Researcher: This site on the target, a protein adenylyltransferase, mixes aromatic side chains with acidic ones and an arginine on a mostly helical surface. How does an antibody Fv cover the greasy parts while accommodating the charges?

The target sequence is: MDALSLLREHEPELKKRFSVAKIGIFGSFSRREERLDSDVDILVTFQEGKKTFDNFMGTKFYLEDLFQRKVDLVTDAALKPLIREPILQEVVYA

The starting design is: VH: QVQLVQSGAEVKKPGASVKVSCKASGYNFTKHAINWVRQAPGQGLEWMGEIQTGVAYTYYDEKFQGRVTMTRDTSISTAYMELSRLRSDDTAVYYCARSTGHILGSLGYWGQGTTVTVSS VL: DIQMTQSPSFLSASVGDRVTITCRASQSIHSNLAWYQQKPEKAPKRLIYKASKLDSGVPSRFSGSGSGTEFTLTISSLQPEDFATYYCQQRYHSTATFGQGTKLEIK

Computed backbone of the complex, before any changes:
């Protein structure tokens, strides 16, 4: 599975359906170190005023259906200080 | 074993509303979206929208935006579709169908259909 | 939205014939296509998913092929019970879009 290619192909729909502003992959999939059962780590930003439970869960469900595996969906604001900078340097945006 | 059972036929006048139910069994109701598809007499299948039943996320086809409301009650594993301001061209069989995923995928299981007749 | 166009709209064939129905998407949907059979006054039944995978209990005379924008449903030896209307459907993007349908009449 080329998770980044799939994410890029679907970014227009994520923007349309869930008001996604930016979306990227990090963790083992961005480093090409994923195992067969690895979760997909996704960093997302929503349009101003559009960070809602519905948009977050909709994005997560859409991506889980797309990738056929669990997705760890994280917003910028939810990044803990100790891991924030490493993740922002690692992330590959769609 | 997956089963979707819909409410019975309805006859309505123009301007009224109709609410169709779809009771699911044989699977985890919250893990799959319920889709609504209608078919006018002699016509093809028309997708109306979906509800992800776990969190009640809905997505409607633009044609029905503003007239359709999809809801669910997880305590009785039942989805609902309500269509308002009915017109004669809303006469159709209305189906519920389960998607393979939470909100994506094809429709592997269908209800028996509910005939809605709108006549003046 | 992705438009789905089926051809032909109507098809008349004899028992034993090989029948092919085509479906075209207005943009690539890769293999995200399903085929449904609908008999008169019955709900649709899924035959094929992911363009080519046979659903459980579907006779092996049914097969699907194609990817991208061009797809086919083939019935290798038509049987009397195959009188029905056939629909393709995409679910690659937000809306699920059906083709207009192909009505298959048995001579």
């Amino acid at each position: 599975m080329d998770a980044l290619s799939l994410l890029r192909e679907h970014e227009p729909e994520l923007k349309k359906r869930f008001s996604v502003a930016k979306i990227g992959i990090f963790g083992s999939f961005s480093r090409r170190e994923e195992r067969l059962d690895s979760d997909v780590d996704i960093l997302v930003t929503f349009q101003e005023g559009k960070k809602t439970f519905d948009n977050f869960m909709g994005t997560k469900f859409y991506l889980e259906d797309l990738f056929q595996r669990k997705v760890d969906l994280v917003t910028d604001a939810a990044l803990k200080p100790l891991i924030r900078e490493p993740i922002l340097q690692e992330v590959v945006y769609a | 074993q997956v089963q979707l059972v819909q409410s019975g036929a309805e006859v309505k006048k123009p301007g009224a509303s109709v609410k169709v139910s779809c009771k699911a069994s044989g699977y985890n109701f919250t893990k799959h979206a319920i889709n609504w598809v209608r078919q006018a007499p002699g016509q093809g299948l028309e997708w109306m929208g979906e509800i992800q039943t776990g969190v009640a996320y809905t997505y409607y086809d633009e044609k029905f935006q503003g007239r359709v409301t999809m809801t669910r009650d997880t305590s009785i594993s039942t989805a609902y579709m309500e269509l308002s301001r009915l017109r004669s061209d809303d006469t159709a069989v209305y189906y519920c169908a389960r998607s393979t995923g939470h909100i994506l995928g094809s429709l592997g299981y269908w209800g028996q259909g509910t005939t809605v007749t709108v006549s003046s | 939205d992705i438009q789905m166009t089926q051809s032909p709209s109507f098809l008349s064939a004899s028992v034993g014939d090989r029948v092919t129905i085509t479906c075209r998407a207005s943009q690539s949907i890769h293999s995200n296509l399903a085929w449904y059979q609908q008999k008169p006054e019955k709900a649709p039944k899924r035959l094929i998913y992911k363009a080519s995978k046979l659903d459980s209990g579907v006779p092996s005379r049914f097969s699907g092929s194609g990817s991208g924008t061009e797809f086919t449903l083939t019935i290798s030896s038509l049987q009397p019970e195959d009188f029905a209307t056939y629909y393709c459907q995409q679910r690659y993007h937000s809306t699920a879009t059906f083709g207009q349908g192909t009505k298959l009449e048995i001579k």

Modeller: All the structures and outcomes here are computed predictions, untested by experiment. Numbering is sequential along each chain. Binder residues are marked heavy or light, and the rest are the target's. At the start, heavy CDR3 meets Phe61, Tyr62 and Asp65, heavy CDR2 reaches Arg17 and several hydrophobic residues, and the light chain touches Glu9, His10, Glu13 and Arg17.

Researcher: If we introduce light Ser94→Tyr, should we expect an improvement?

Modeller: No, expect a large decline. The serine hydrogen-bonds to Glu13 and rests against Arg17. The variant has no reliable binding pose, but a plausible reading is that the ring needs more room than this position offers.

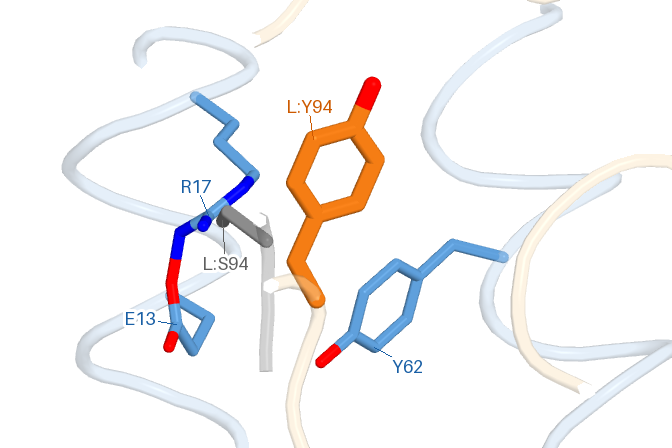
Light Ser94→Tyr, with the old side chain in gray, the new one in orange, and target Glu13, Arg17 and Tyr62 in blue. Only one of the repeated predictions is pictured each time, with dashes for its possible hydrogen bonds; a bond that most other predictions lack is treated as absent in the text.

Researcher: Imagine a version differing only by light His30→Arg/Ser94→Arg. How does its affinity compare?

Modeller: It is predicted to be far lower. Light His30 and light Ser94 hydrogen-bond to Glu9 and Glu13, respectively. Arginines might seem natural partners for those acids, yet no dependable complex emerges, and this pair cannot separate the two effects.

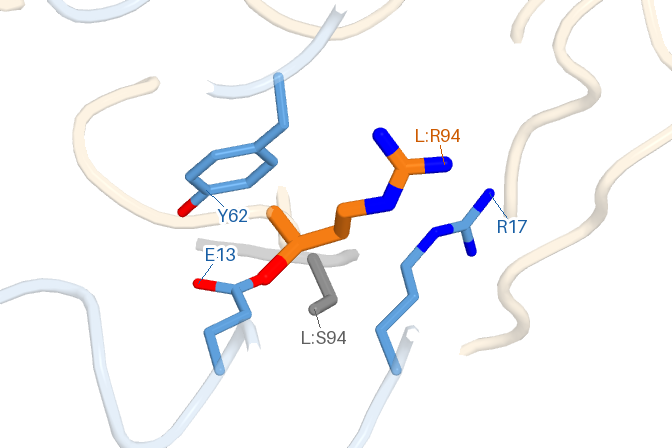
Light Ser94→Arg beside target Glu13, Arg17 and Tyr62.

Researcher: Does light Ser94→Lys retain, exceed or fall short of the working design's binding?

Modeller: It is predicted to fall far short. Lysine could in principle replace the serine's hydrogen bond to Glu13 with a salt bridge, but its placement is uncertain. Its length, and a positive charge near Arg17, may both count against it.

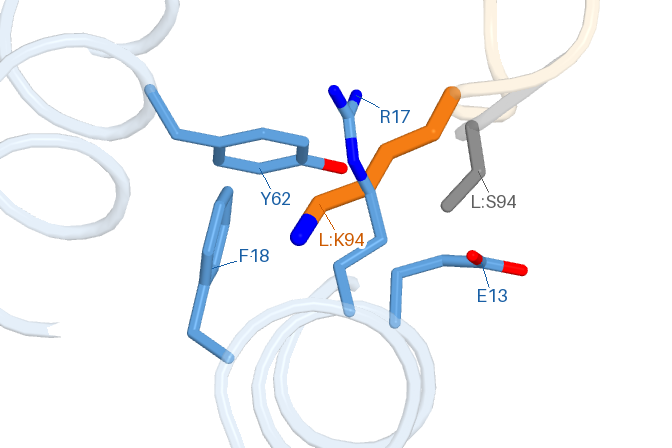
Light Ser94→Lys overlaid on the earlier pose, with target Glu13, Arg17, Phe18 and Tyr62.

Researcher: Is heavy Leu104→Asp likely to harm binding, or to help?

Modeller: It is expected to be very harmful. The leucine lies against Tyr62 and Asp65, and its backbone hydrogen-bonds to Asp65. The new contacts are unclear, but aspartate presumably removes hydrophobic cover and sets one acid beside another.

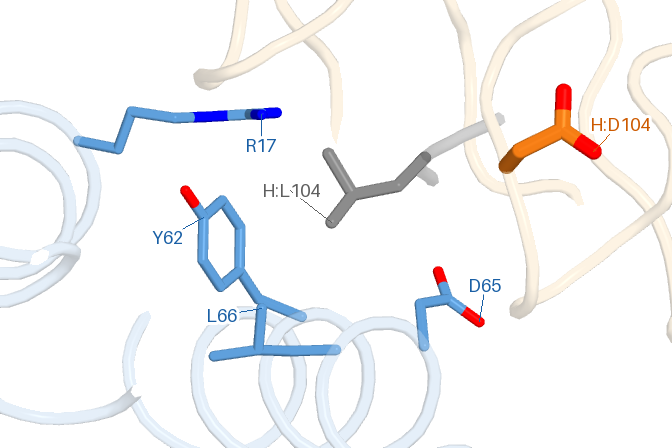
Heavy Leu104→Asp overlaid on the earlier pose, with target Tyr62, Asp65 and Leu66.

Researcher: What happens if we go with heavy Tyr57→Arg?

Modeller: Predicted binding gets weaker. This CDR2 tyrosine hydrogen-bonds to Arg17 and sits against both Arg17 and Phe18. The variant cannot be placed reliably, perhaps because it trades a well-fitting ring for a charge that repels Arg17.

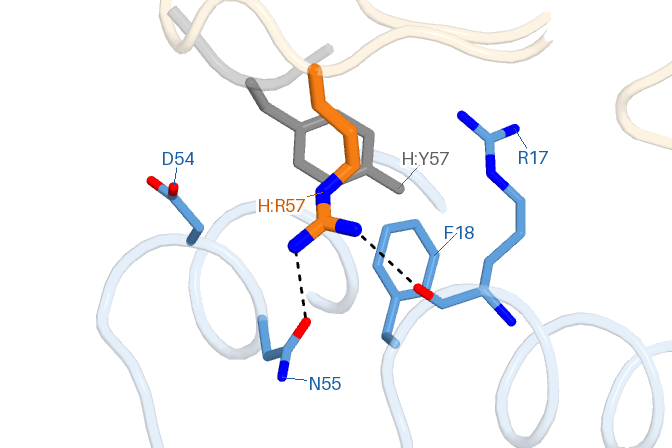
Heavy Tyr57→Arg near target Arg17, Phe18, Asp54 and Asn55.

Researcher: What is the forecast for complex formation with heavy Leu104→Tyr/light Tyr92→Glu?

Modeller: It is predicted to be strongly disfavoured. Light Tyr92 hydrogen-bonds to Glu9 and His10, so glutamate there may repel Glu9, while a ring at heavy 104 may crowd Tyr62 and Asp65. The pose is unresolved, and either mutation could be responsible.

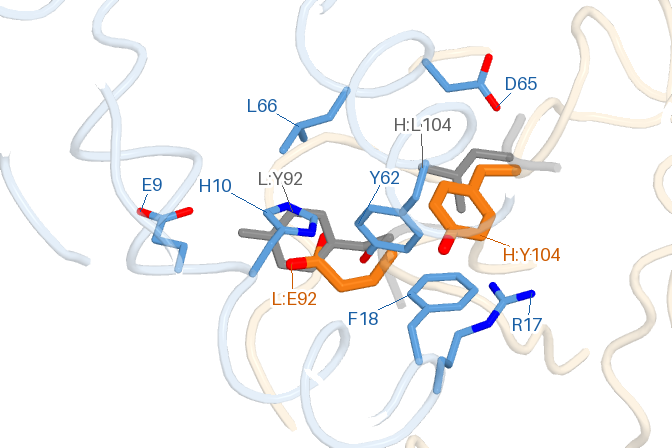
Heavy Leu104→Tyr/light Tyr92→Glu overlaid on the earlier pose, with target Glu9, His10, Tyr62 and Asp65.

Researcher: Should we expect heavy Leu104→Glu to improve the binder?

Modeller: No, expect a steep decline, again without a trustworthy pose. Glutamate reaches further than aspartate but probably has the same problem, bringing negative charge to where leucine covers Tyr62 and Asp65.

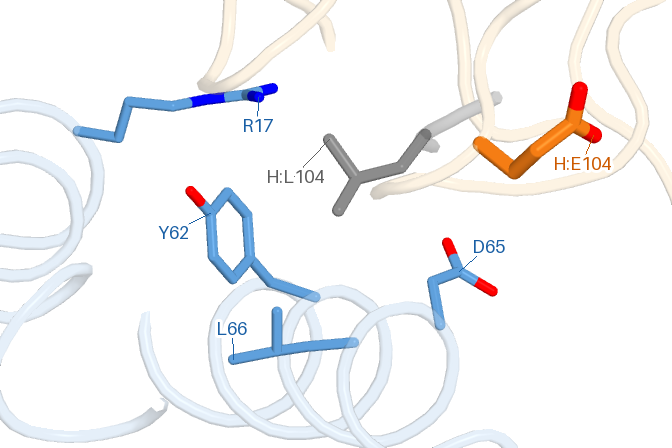
Heavy Leu104→Glu overlaid on the earlier pose, with target Tyr62, Asp65 and Leu66.

Researcher: How does affinity compare if the only difference is light Ser94→Arg?

Modeller: Predicted affinity is far lower, so this mutation is damaging even with light His30 intact. No clear arrangement replaces the serine's contacts with Glu13 and Arg17. Since neutral tyrosine also fares badly, bulk is the likeliest common cause.

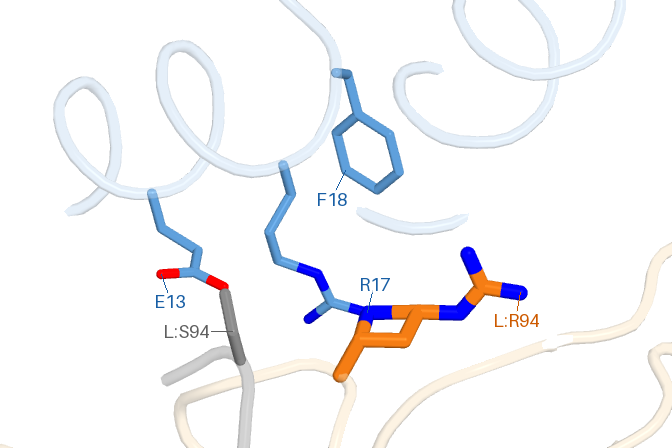
Light Ser94→Arg with target Glu13, Arg17 and Phe18.

Researcher: Does heavy Glu50→Arg/light Ser94→Arg match, exceed or fall short of the working design?

Modeller: It falls far short in the predictions and finds no settled pose. Heavy Glu50 forms a salt bridge with Arg17, which arginine cannot do. However, the light mutation is severe by itself, so the cost of the charge reversal is unknown.

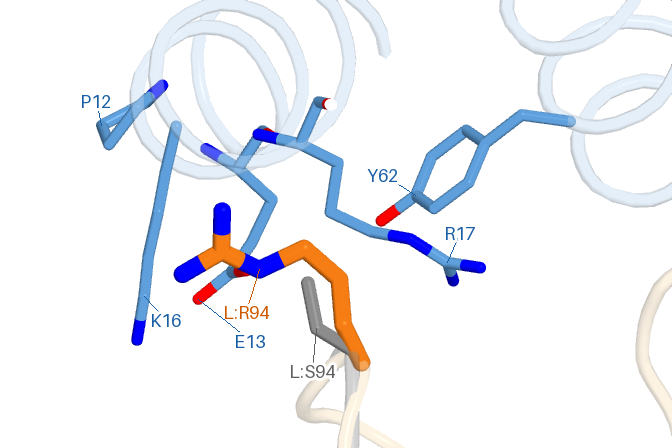
Light Ser94→Arg overlaid on the earlier pose, with target Glu13, Lys16 and Arg17.

Researcher: Is heavy Ile103→Thr/light His93→Gly likely to hurt or help?

Modeller: It is predicted to hurt. The isoleucine nestles against Phe61 and Tyr62, with a backbone hydrogen bond to Asp65, and the histidine touches Glu13. The new geometry is uncertain; threonine may cover the rings less well, and glycine may loosen light CDR3.

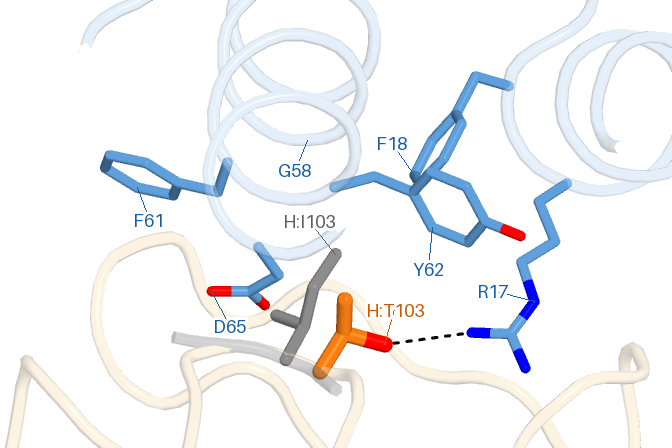
Heavy Ile103→Thr among target Phe61, Tyr62 and Asp65.

Researcher: What happens to binding with heavy Glu50→Asp?

Modeller: It is predicted to improve, and this becomes the working design. The shorter acid keeps the salt bridge to Arg17, while light Arg91 no longer sits close to that like charge. Reduced repulsion may explain the gain, although light His93 loses its packing against Glu13.

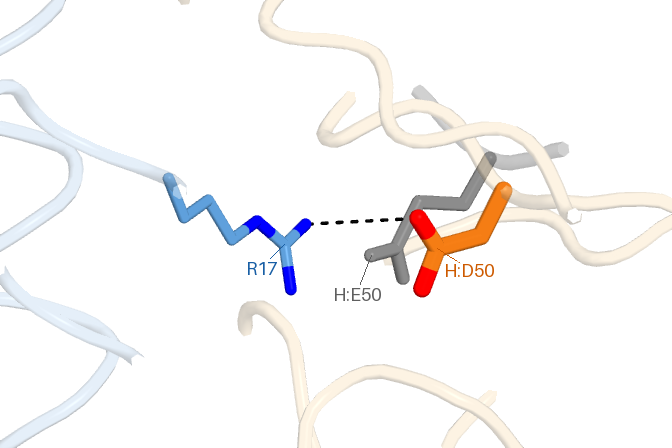
Heavy Glu50→Asp beside target Arg17.

Researcher: What does light Ser94→Gly do to complex formation?

Modeller: It is predicted to leave it about the same, so serine stays. Glycine gives up hydrogen bonds to Glu13 and Arg17 and only grazes them, and light Tyr92 loses its bond to His10. This suggests that smallness matters more at light 94 than the hydroxyl does.

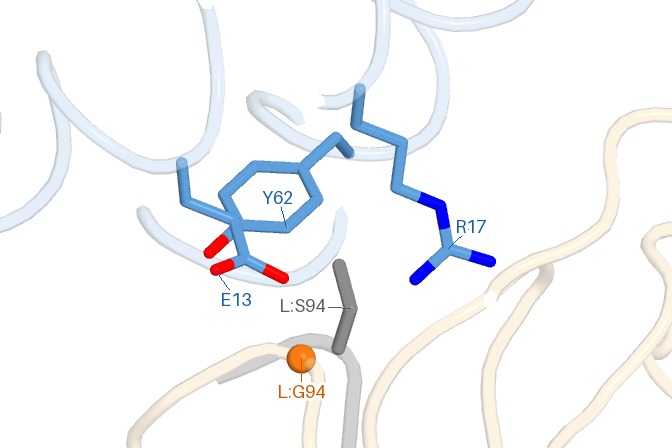
Light Ser94→Gly with target Glu13, Arg17 and Tyr62.

Researcher: If we introduce heavy Ile103→Val/light Tyr92→Val, should the binder improve?

Modeller: No, expect no meaningful change, and neither mutation is kept. Heavy Val103 loses Gly58 but preserves the contacts with Phe61, Tyr62 and Asp65. Light Val92 scarcely reaches Glu9 and His10. Heavy CDR2 sheds some packing, while heavy Tyr57 gains a hydrogen bond to Asn55, which may partly compensate.

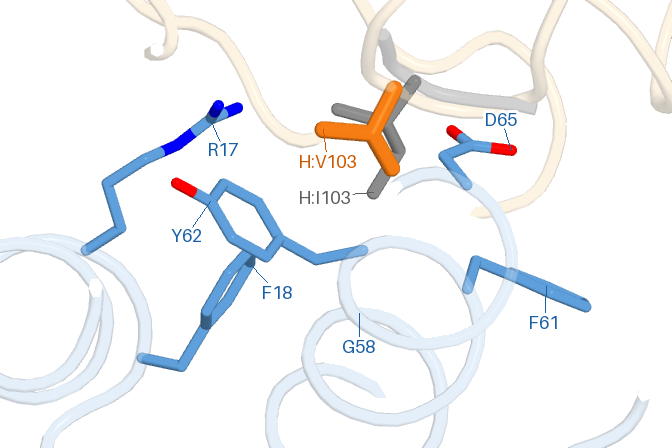
Heavy Ile103→Val among target Gly58, Phe61, Tyr62 and Asp65.

Researcher: Imagine the working design with heavy Gly101→Pro/Ile103→Met. How does its affinity compare?

Modeller: It is predicted to be far lower. Proline, like glycine, only brushes Asp65. Methionine keeps Tyr62 and the backbone bond to Asp65 but loses Gly58 and Phe61. Heavy Tyr57 also lets go of Arg17, and heavy Val55 of Phe53. Poorer side-chain fit or a constrained loop could be responsible.

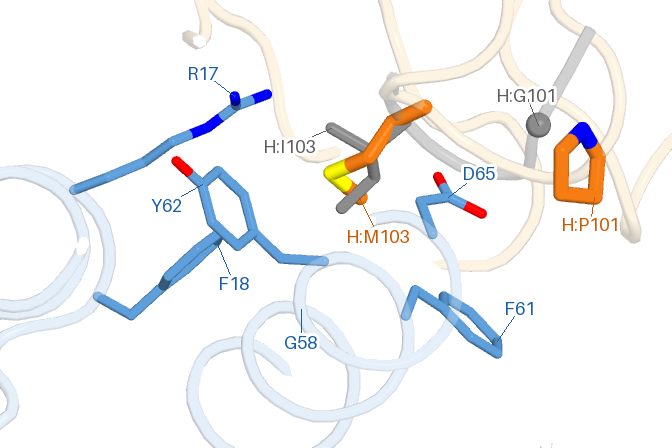
Heavy Gly101→Pro/Ile103→Met with target Gly58, Phe61, Tyr62 and Asp65.

Researcher: Does heavy Thr53→Pro/light His93→Asn retain, exceed or fall short of the current binding?

Modeller: It is predicted to exceed it, and both mutations join the working design. Light Asn93 settles against Glu13, which the histidine only skims, and light Tyr92 gains packing with Glu9 while losing its hydrogen bond to His10. Heavy 53 makes no consistent target contact either way. Proline might steady CDR2, but neither mutation can take sole credit.

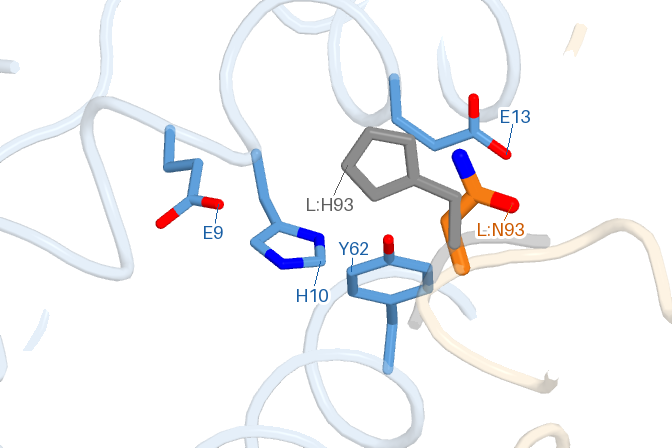
Light His93→Asn near target Glu9, His10, Glu13 and Tyr62.

Researcher: Is heavy Asn28→Thr/Tyr59→Asn likely to be harmful or helpful?

Modeller: It is predicted to be neutral, and is not carried forward. Heavy 28 has no lasting contact with the target, and asparagine at heavy 59 leans on Arg17 as tyrosine does. Heavy Val55 shifts from Phe53 to Asp54, and heavy Tyr57 trades a hydrogen bond with the Arg17 backbone for one with Asn55.

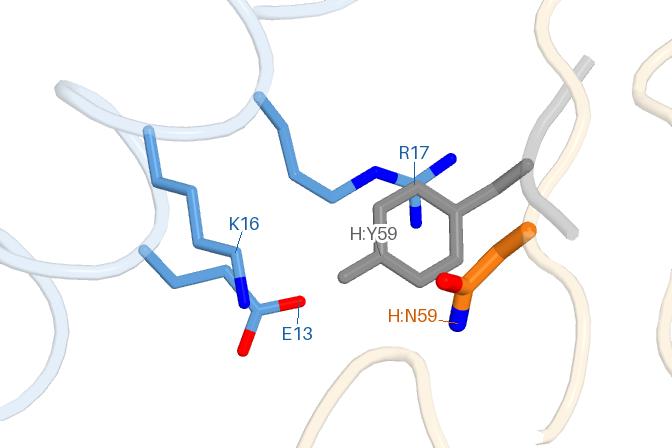
Heavy Tyr59→Asn beside target Glu13, Lys16 and Arg17.

Researcher: What happens if we go with heavy Asp50→Glu/Tyr59→Asn?

Modeller: Predicted binding improves, making this the working design. Heavy Asn59 now hydrogen-bonds to Arg17 as well as touching it, while neither acid at heavy 50 holds a steady target contact in this background. The new bond may help, though backbone hydrogen bonds between heavy Tyr57 and Arg17 and between light Ser94 and Glu13 disappear. Given the earlier results at both positions, their effects seem to depend on the surrounding residues.

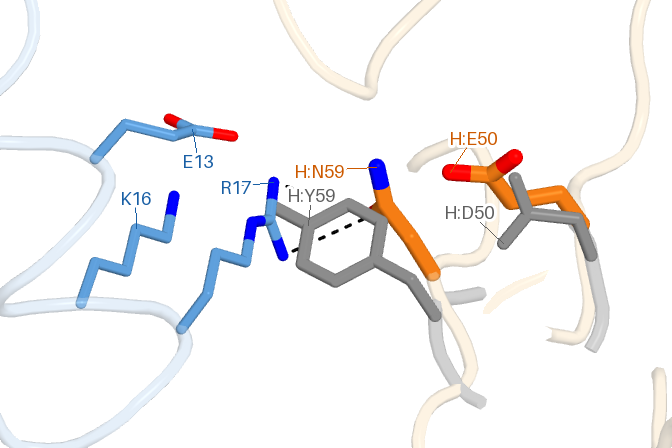
Heavy Asp50→Glu/Tyr59→Asn with target Glu13, Lys16 and Arg17.

Researcher: How should heavy Val55→Thr/Ile103→Thr affect complex formation?

Modeller: It is predicted to be strongly disfavoured, so the working design stands. Heavy Thr103 adds a hydrogen bond to Asp65 but loses the isoleucine's packing against Phe18, Gly58, Phe61 and Tyr62. Heavy Thr55 touches Phe61 in place of Asp54 and Met57, and heavy His102 loses a bond to Asp65. Lost hydrophobic burial is a plausible cause, though neither mutation is isolated.

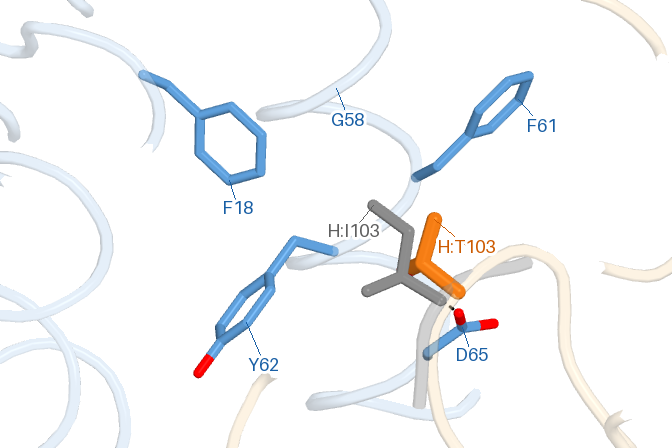
Heavy Ile103→Thr among target Phe18, Gly58, Phe61, Tyr62 and Asp65.

Researcher: Which design comes out best overall?

Modeller: The one carrying heavy Thr53→Pro/heavy Tyr59→Asn/light His93→Asn, with heavy 50 back at glutamate. It is predicted to be far better than the start, and its interface is modelled with confidence.

Its sequence is: VH: QVQLVQSGAEVKKPGASVKVSCKASGYNFTKHAINWVRQAPGQGLEWMGEIQPGVAYTNYDEKFQGRVTMTRDTSISTAYMELSRLRSDDTAVYYCARSTGHILGSLGYWGQGTTVTVSS VL: DIQMTQSPSFLSASVGDRVTITCRASQSIHSNLAWYQQKPEKAPKRLIYKASKLDSGVPSRFSGSGSGTEFTLTISSLQPEDFATYYCQQRYNSTATFGQGTKLEIK

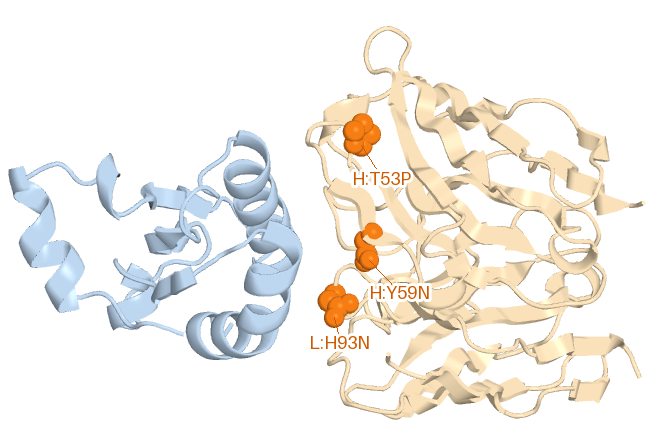
The whole final complex, with the target in pale blue, the binder in pale orange and side chains that differ from the start as orange spheres.

Researcher: So what does this target want from a binder?

Modeller: The predictions favour a heavy CDR3 whose backbone at 102 to 104 hydrogen-bonds to Asp65 while its side chains cover Phe61 and Tyr62. That points to leucine at heavy 104 and a branched hydrophobic residue at heavy 103, either isoleucine or, in one paired variant, valine. Around Arg17 they favour the ring of heavy Tyr57, and heavy Asn59 together with heavy Glu50. On the light chain they favour a small residue at 94, and Asn93 against Glu13 when paired with heavy Pro53. Light His30 and light Tyr92 supply hydrogen bonds to Glu9, although that tyrosine appears replaceable.

They argue against bulky side chains at light 94, acids at heavy 104 and arginine at heavy 57. Threonine and methionine at heavy 103 also look unfavourable, though that evidence comes only from paired mutations.